Side-chain swaps in a minibinder against Helicobacter pylori ClpS

This site on ClpS, the adapter protein of the ATP-dependent Clp protease, asks a binder to hold two different surfaces. One is an N-terminal loop offering hydrophobic side chains and open backbone groups. The other centres on a helix where nonpolar surface lies between opposite charges.

Target sequence: MKMYNIPTPTMAQVIMVDDPITTTEFVISALRDFFDKSLEEAKALTSSIHRDGEGVCGVYPYDIARHRAAWVRDKAKALEFPLKLLVEEIK

Starting binder, 93 residues: MDPFEQAYLEIRKYYSEPDLHLELTKNGKKYGLDYEEETKNVSEREKKMVAVFFLLFVEGNKEQAKDIAEEYLEEEPNSEVAKKLLKIYRKNQ

This is the structural model for those sequences.
Amino acid sequence: MKMYNIPTPTMAQVIMVDDPITTTEFVISALRDFFDKSLEEAKALTSSIHRDGEGVCGVYPYDIARHRAAWVRDKAKALEFPLKLLVEEIK
Amino acid sequence: MDPFEQAYLEIRKYYSEPDLHLELTKNGKKYGLDYEEETKNVSEREKKMVAVFFLLFVEGNKEQAKDIAEEYLEEEPNSEVAKKLLKIYRKNQ
């Protein structure tokens, strides 16, 4: 039986870090637009990030995680928000 | 069962359709292939072949990537994108 072995990509999580400047509205929209959250999921995660200081936005192949984080970071920078996103490998 | 479809389903466990599009655009650009242009008028099976090729080529086994493109050309000798993929393989040995 002929089978192709697709290598499992390195997976990473994107972590959003709370800060006092970035607005709730921006965080919700970013979670919806760049991490595919429903409105209710985005609201819940936004609250969790504020409560816990950070939260996991999603898990993706490493290159995709970096791309999604970078895009949010660029949008935040354009609005002068100091929003930080971390990309951490999952081992 | 169709090995292109099986391999594609394995890829889709980790990549949503939009994420896969981004990955293939990036990989194509790195190796001189305009993914969007080269796949805009091809069959879905051909697009899956391209996806499987690049995921094997970049992250895995270049020889299996070559095999995918060669098998596709046996079935579809006029596939210009499969020919370009084999050219990429030959240039990057």
């Amino acid at each position: 039986m002929k089978m192709y072995n697709i290598p499992t990509p390195t997976m990473a999580q994107v972590i959003m870090v709370d800060d006092p400047i970035t607005t709730t509205e921006f965080v919700i929209s970013a979670l919806r637009d760049f991490f595919d959250k429903s409105l209710e999921e985005a609201k819940a995660l936004t609250s969790s990030i504020h409560r816990d200081g950070e939260g996991v936005c999603g898990v993706y192949p490493y290159d995709i995680a970096r791309h999604r984080a970078a895009w949010v970071r660029d949008k935040a920078k354009a609005l002068e928000f100091p929003l930080k996103l971390l990309v951490e490998e999952i081992k | 069962m169709d090995p292109f479809e099986q391999a594609y389903l394995e890829i889709r466990k980790y990549y949503s359709e939009p994420d896969l599009h981004l990955e293939l655009t990036k990989n194509g650009k790195k190796y001189g292939l305009d993914y969007e242009e080269e796949t805009k008028n091809v069959s879905e099976r051909e697009k899956k072949m391209v996806a499987v090729f690049f995921l094997l080529f970049v992250e895995g086994n270049k020889e299996q990537a070559k095999d995918i493109a060669e098998e596709y050309l046996e079935e579809e000798p006029n596939s210009e994108v499969a020919k370009k993929l084999l050219k990429i393989y030959r240039k990057n040995q």

All structures and changes in binding here are computed predictions, not bench measurements. Each candidate is built on the incumbent, the best design so far, and compared with it.

1. G60→L/Q64→V/E71→W gives a predicted loss. In a binder loop, L60 settles against target P7. On helix 5, V64 gives up glutamine's packing on target Y4 and its hydrogen bond to the target N5 backbone. The tryptophan lies against target K2 and Y4, but without glutamate's salt bridge and hydrogen bond to them. Trading polar bonds for nonpolar contact may be the cost, though no single swap can be blamed.

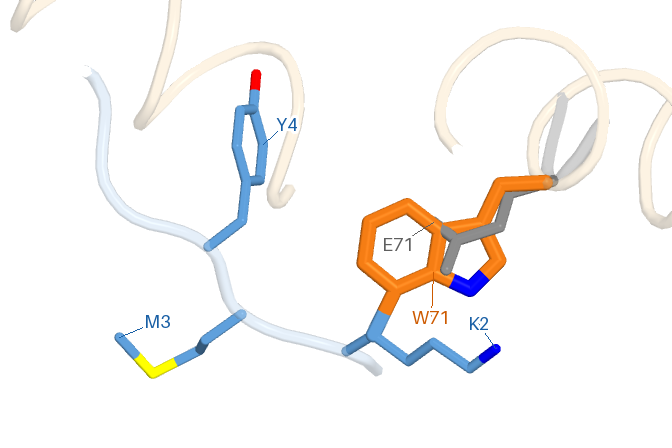
Binder E71→W beside target K2, M3 and Y4, with the old side chain gray, the new one orange and target residues blue. Throughout, dashed lines are the polar contacts of just the one model drawn; the text follows the consensus of the predictions, so the two can differ.

2. With L22→Q on helix 2, predicted affinity falls. Leucine rests on target H67, whereas glutamine hydrogen-bonds to it and touches both H67 and target W71. Binder Q64 also slips off target Y4. The new bond probably fails to repay the cost of stripping water from an amide.

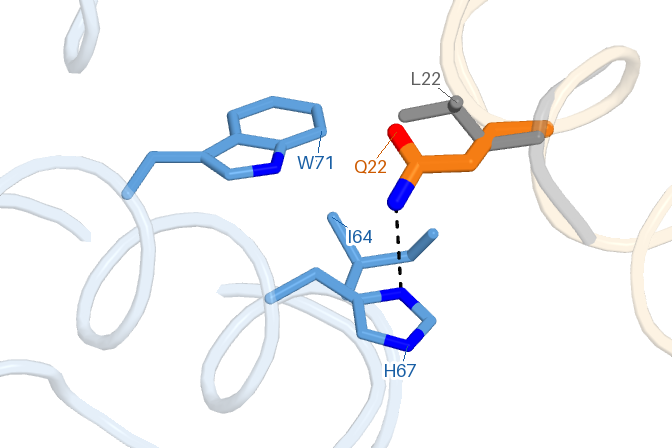
Binder L22→Q with target I64, H67 and W71.

3. Q6→L on helix 1 leaves predicted binding about level. Neither side chain holds a steady contact with the target, so the added hydrophobicity appears to have nothing to act on. The starting design remains the incumbent.

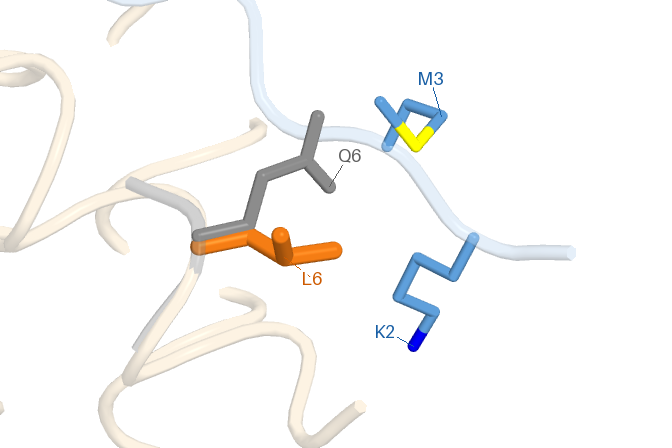
Binder Q6→L with target K2 and M3.

4. Y14→I, also on helix 1, scores about even with the incumbent and is not kept. Tyrosine spans target T8, P9 and M11, while isoleucine reaches only P9. Among other shifts, binder Q64 loses its target contacts and binder D67 gains a salt bridge to target K2. Covering the proline may be enough, or the changes may offset each other.

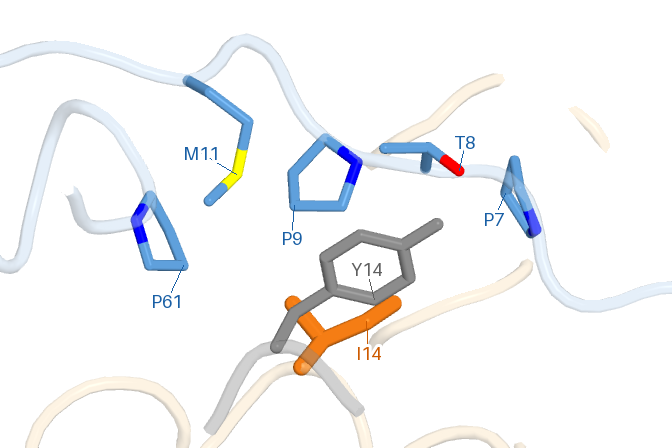
Binder Y14→I with target P7, T8, P9, M11 and P61.

5. L22→Y is predicted to improve binding. The ring keeps leucine's contact with target H67 and extends to target I64, although binder Q64 stops packing on target Y4. Set beside the glutamine result, this suggests that the target helix prefers a broad, largely nonpolar partner. This candidate becomes the incumbent.

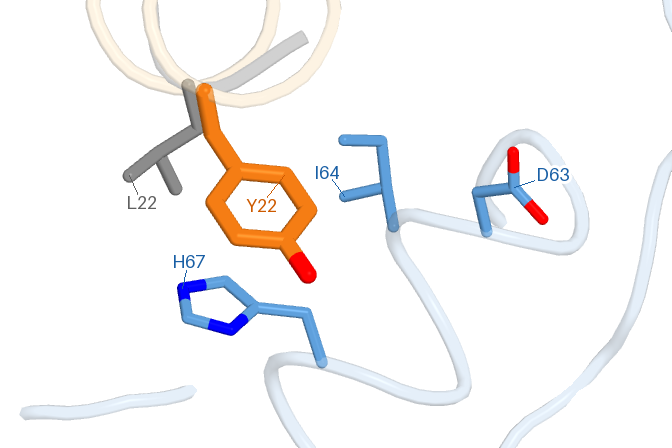
Binder L22→Y with target D63, I64 and H67.

6. A7→Y on helix 1 makes little predicted difference. Alanine touches only target I6. Tyrosine adds packing on target M3 and Y4, plus hydrogen bonds to the backbone of target K2 and Y4. Meanwhile binder Y22 leaves target I64, and binder E71 loses its salt bridge to target K2, so gains and losses may cancel. Alanine stays.

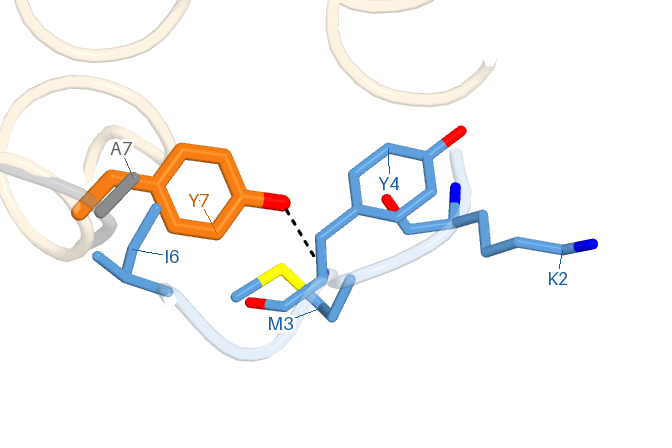
Binder A7→Y with target K2, M3, Y4 and I6.

7. Y14→V/D19→M/N61→F brings a large predicted loss. In the incumbent, Y14 covers target T8, P9 and M11 and hydrogen-bonds to T8. D19 on helix 2 rests on target I64 and pairs with target R68, while loop residue N61 only grazes target N5 and P7. The candidate cannot be placed reliably on the target, so its contacts are unknown. Removing a ring and a salt bridge together is a plausible cause.

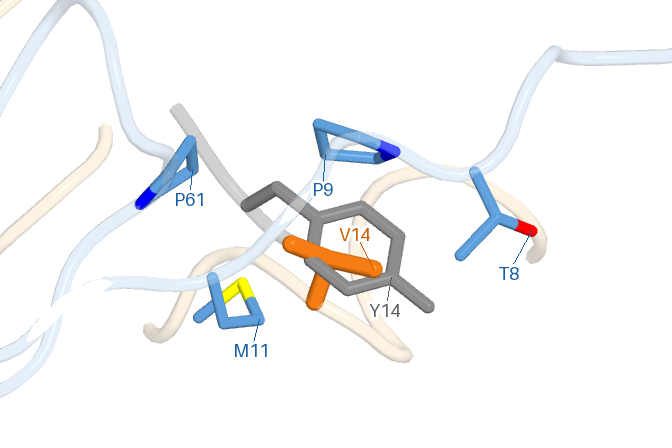
Binder Y14→V with target T8, P9, M11 and P61.

8. Predicted affinity holds steady with M1→S. The binder's first residue only brushes target M1 in either form, which suggests that this tip contributes little. A few contacts rearrange along the target loop, and the swap is dropped.

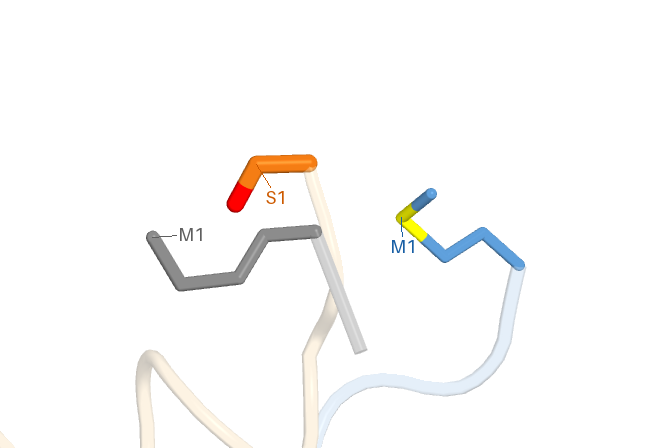
Binder M1→S with target M1.

9. E71→Q is expected neither to help nor to hurt. The amide keeps the hydrogen bond to target Y4 and leans on that residue, but cannot form the salt bridge to target K2. Binder D67 takes up that lysine instead, which may mask the missing charge. The incumbent stands.

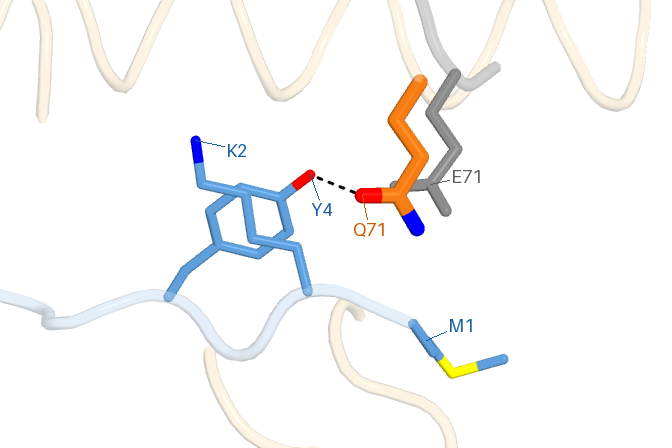
Binder E71→Q with target M1, K2 and Y4.

10. A7→D/Y15→F/Y22→E scores far below the incumbent. Before the swaps, A7 meets target I6, loop residue Y15 lies on target P61 and I64, and Y22 covers target I64 and H67. No trustworthy arrangement of the new complex emerges. Placing carboxylates against nonpolar patches is likely to be costly, but their effect cannot be separated from removal of the Y15 hydroxyl.

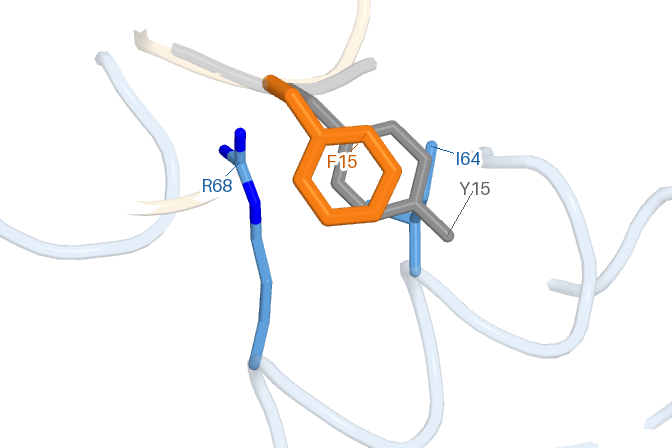
Binder Y15→F with target I64 and R68.

11. Y22→H/V52→M/I68→L is predicted to impair binding. Histidine keeps target H67 but no longer reaches target I64. On helix 4, M52 presses on target Y4 and I6, where valine only skims I6. On helix 5, L68 meets target Y4 as isoleucine does. Binder A7 and E10 both lose target I6. The smaller ring, or methionine displacing the target loop, could explain the result.

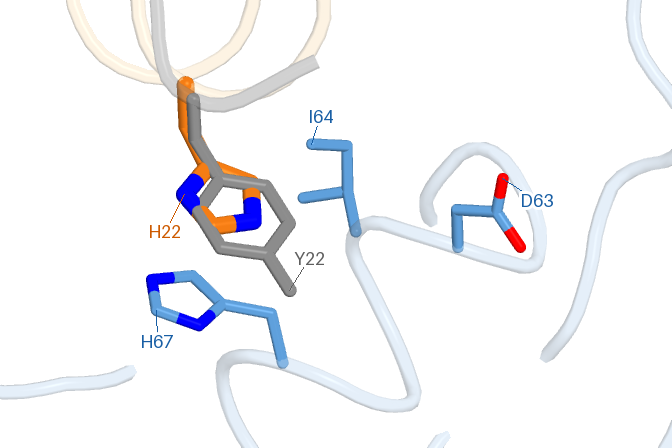
Binder Y22→H with target D63, I64 and H67.

12. With F4→Y/I68→A/E71→D, predicted affinity rises. On helix 1, phenylalanine has no lasting target contact, but the new tyrosine packs against target Y4 and hydrogen-bonds to it. A68 still touches that target residue, and D71 keeps the hydrogen bond to it, though the salt bridge to target K2 is absent in this model. Binder V52 now reaches target Y4, and binder I11 reaches target I6. Shorter side chains on helix 5 may let the target loop seat more closely, but the credit belongs to the set. All three swaps carry forward.

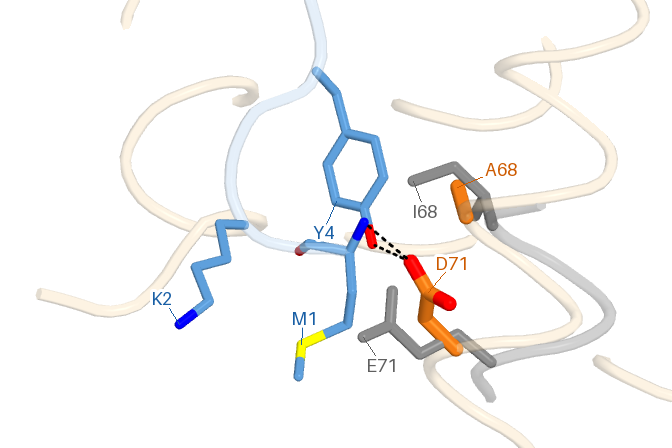
Binder E71→D and I68→A with target M1, K2 and Y4.

13. E59→A on helix 4 yields a predicted gain and joins the incumbent. Both side chains sit against target P7, and the only other change is that binder E10 leaves target I6, so the contacts do not explain the gain. One possibility is that a methyl group suits the nonpolar proline ring better than a partly buried charge.

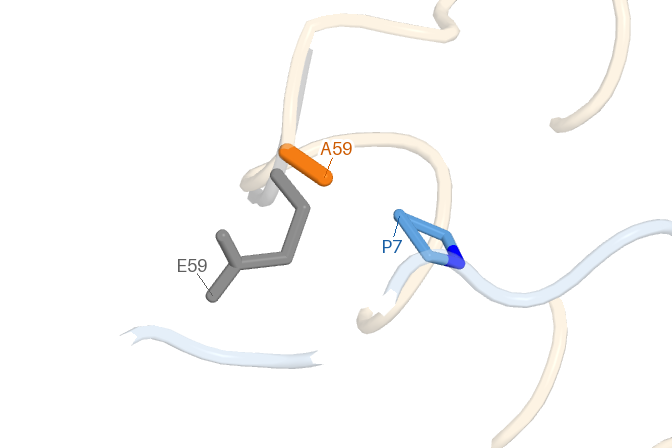
Binder E59→A with target P7.

14. E23→W on helix 2 leaves predicted affinity essentially unchanged. Glutamate sits near the like charge of target D63, and tryptophan removes that pairing and lies on target I64. However, binder Y22 loses I64, binder A59 loses target P7, and binder K26 trades its salt bridge with target D63 for a place near the positive target R66. Any relief seems to be offset, and the swap is not kept.

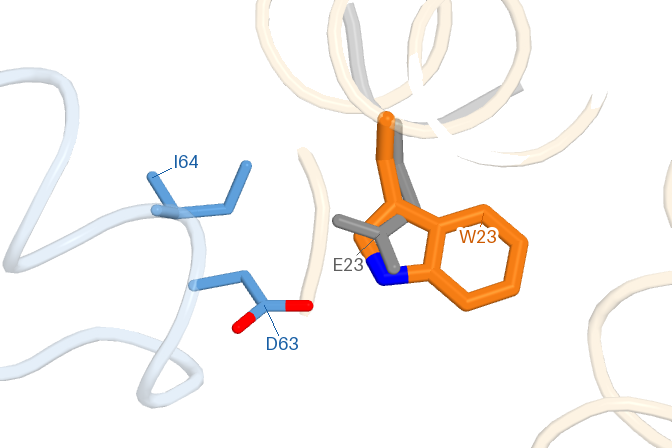
Binder E23→W with target D63 and I64.

The best design overall is candidate 13, which carries F4→Y/L22→Y/E59→A/I68→A/E71→D. Its predicted binding is far better than that of the start, and its interface is modelled with confidence.

Final sequence: MDPYEQAYLEIRKYYSEPDLHYELTKNGKKYGLDYEEETKNVSEREKKMVAVFFLLFVAGNKEQAKDAAEDYLEEEPNSEVAKKLLKIYRKNQ

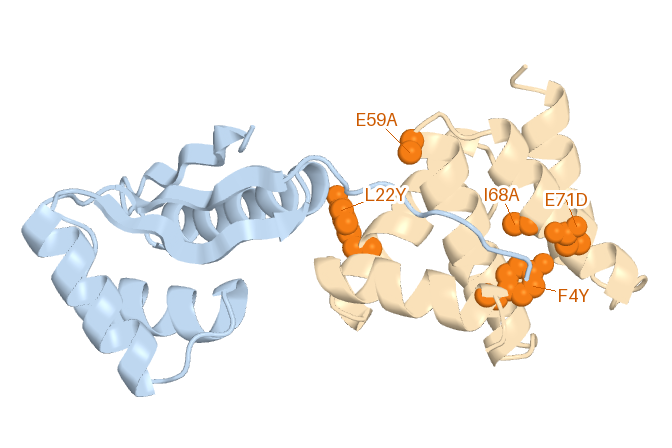
The whole final complex, with the target pale blue, the binder pale orange and side chains that differ from the start as orange spheres.

Along the target loop, the predictions favor close packing backed by polar bonds. Around target Y4, they favor tyrosine at binder position 4, alanine at 68 and aspartate at 71 as a group, with the aspartate also pairing with target K2 in the final model. Binder Q64 supplies a hydrogen bond to the target N5 backbone. Nonpolar binder residues A7, I11, L55 and L56 surround target I6, and a small, uncharged residue at 59 suits target P7. Binder position 14 covers target P9 with either tyrosine or isoleucine.

At the target helix, the predictions favor tyrosine at binder position 22, over target I64 and H67. Binder Y15 packs alongside, while binder D19 and K26 pair with target R68 and D63, though none of these three is tested alone. The predictions argue against glutamine at 22 and, less certainly because the swaps come in groups, against acids facing nonpolar patches or hydrophobic replacements for the polar residues at 19, 64 and 71. Extra bulk at 7 or 23 adds contacts while disturbing others, and brings no predicted gain.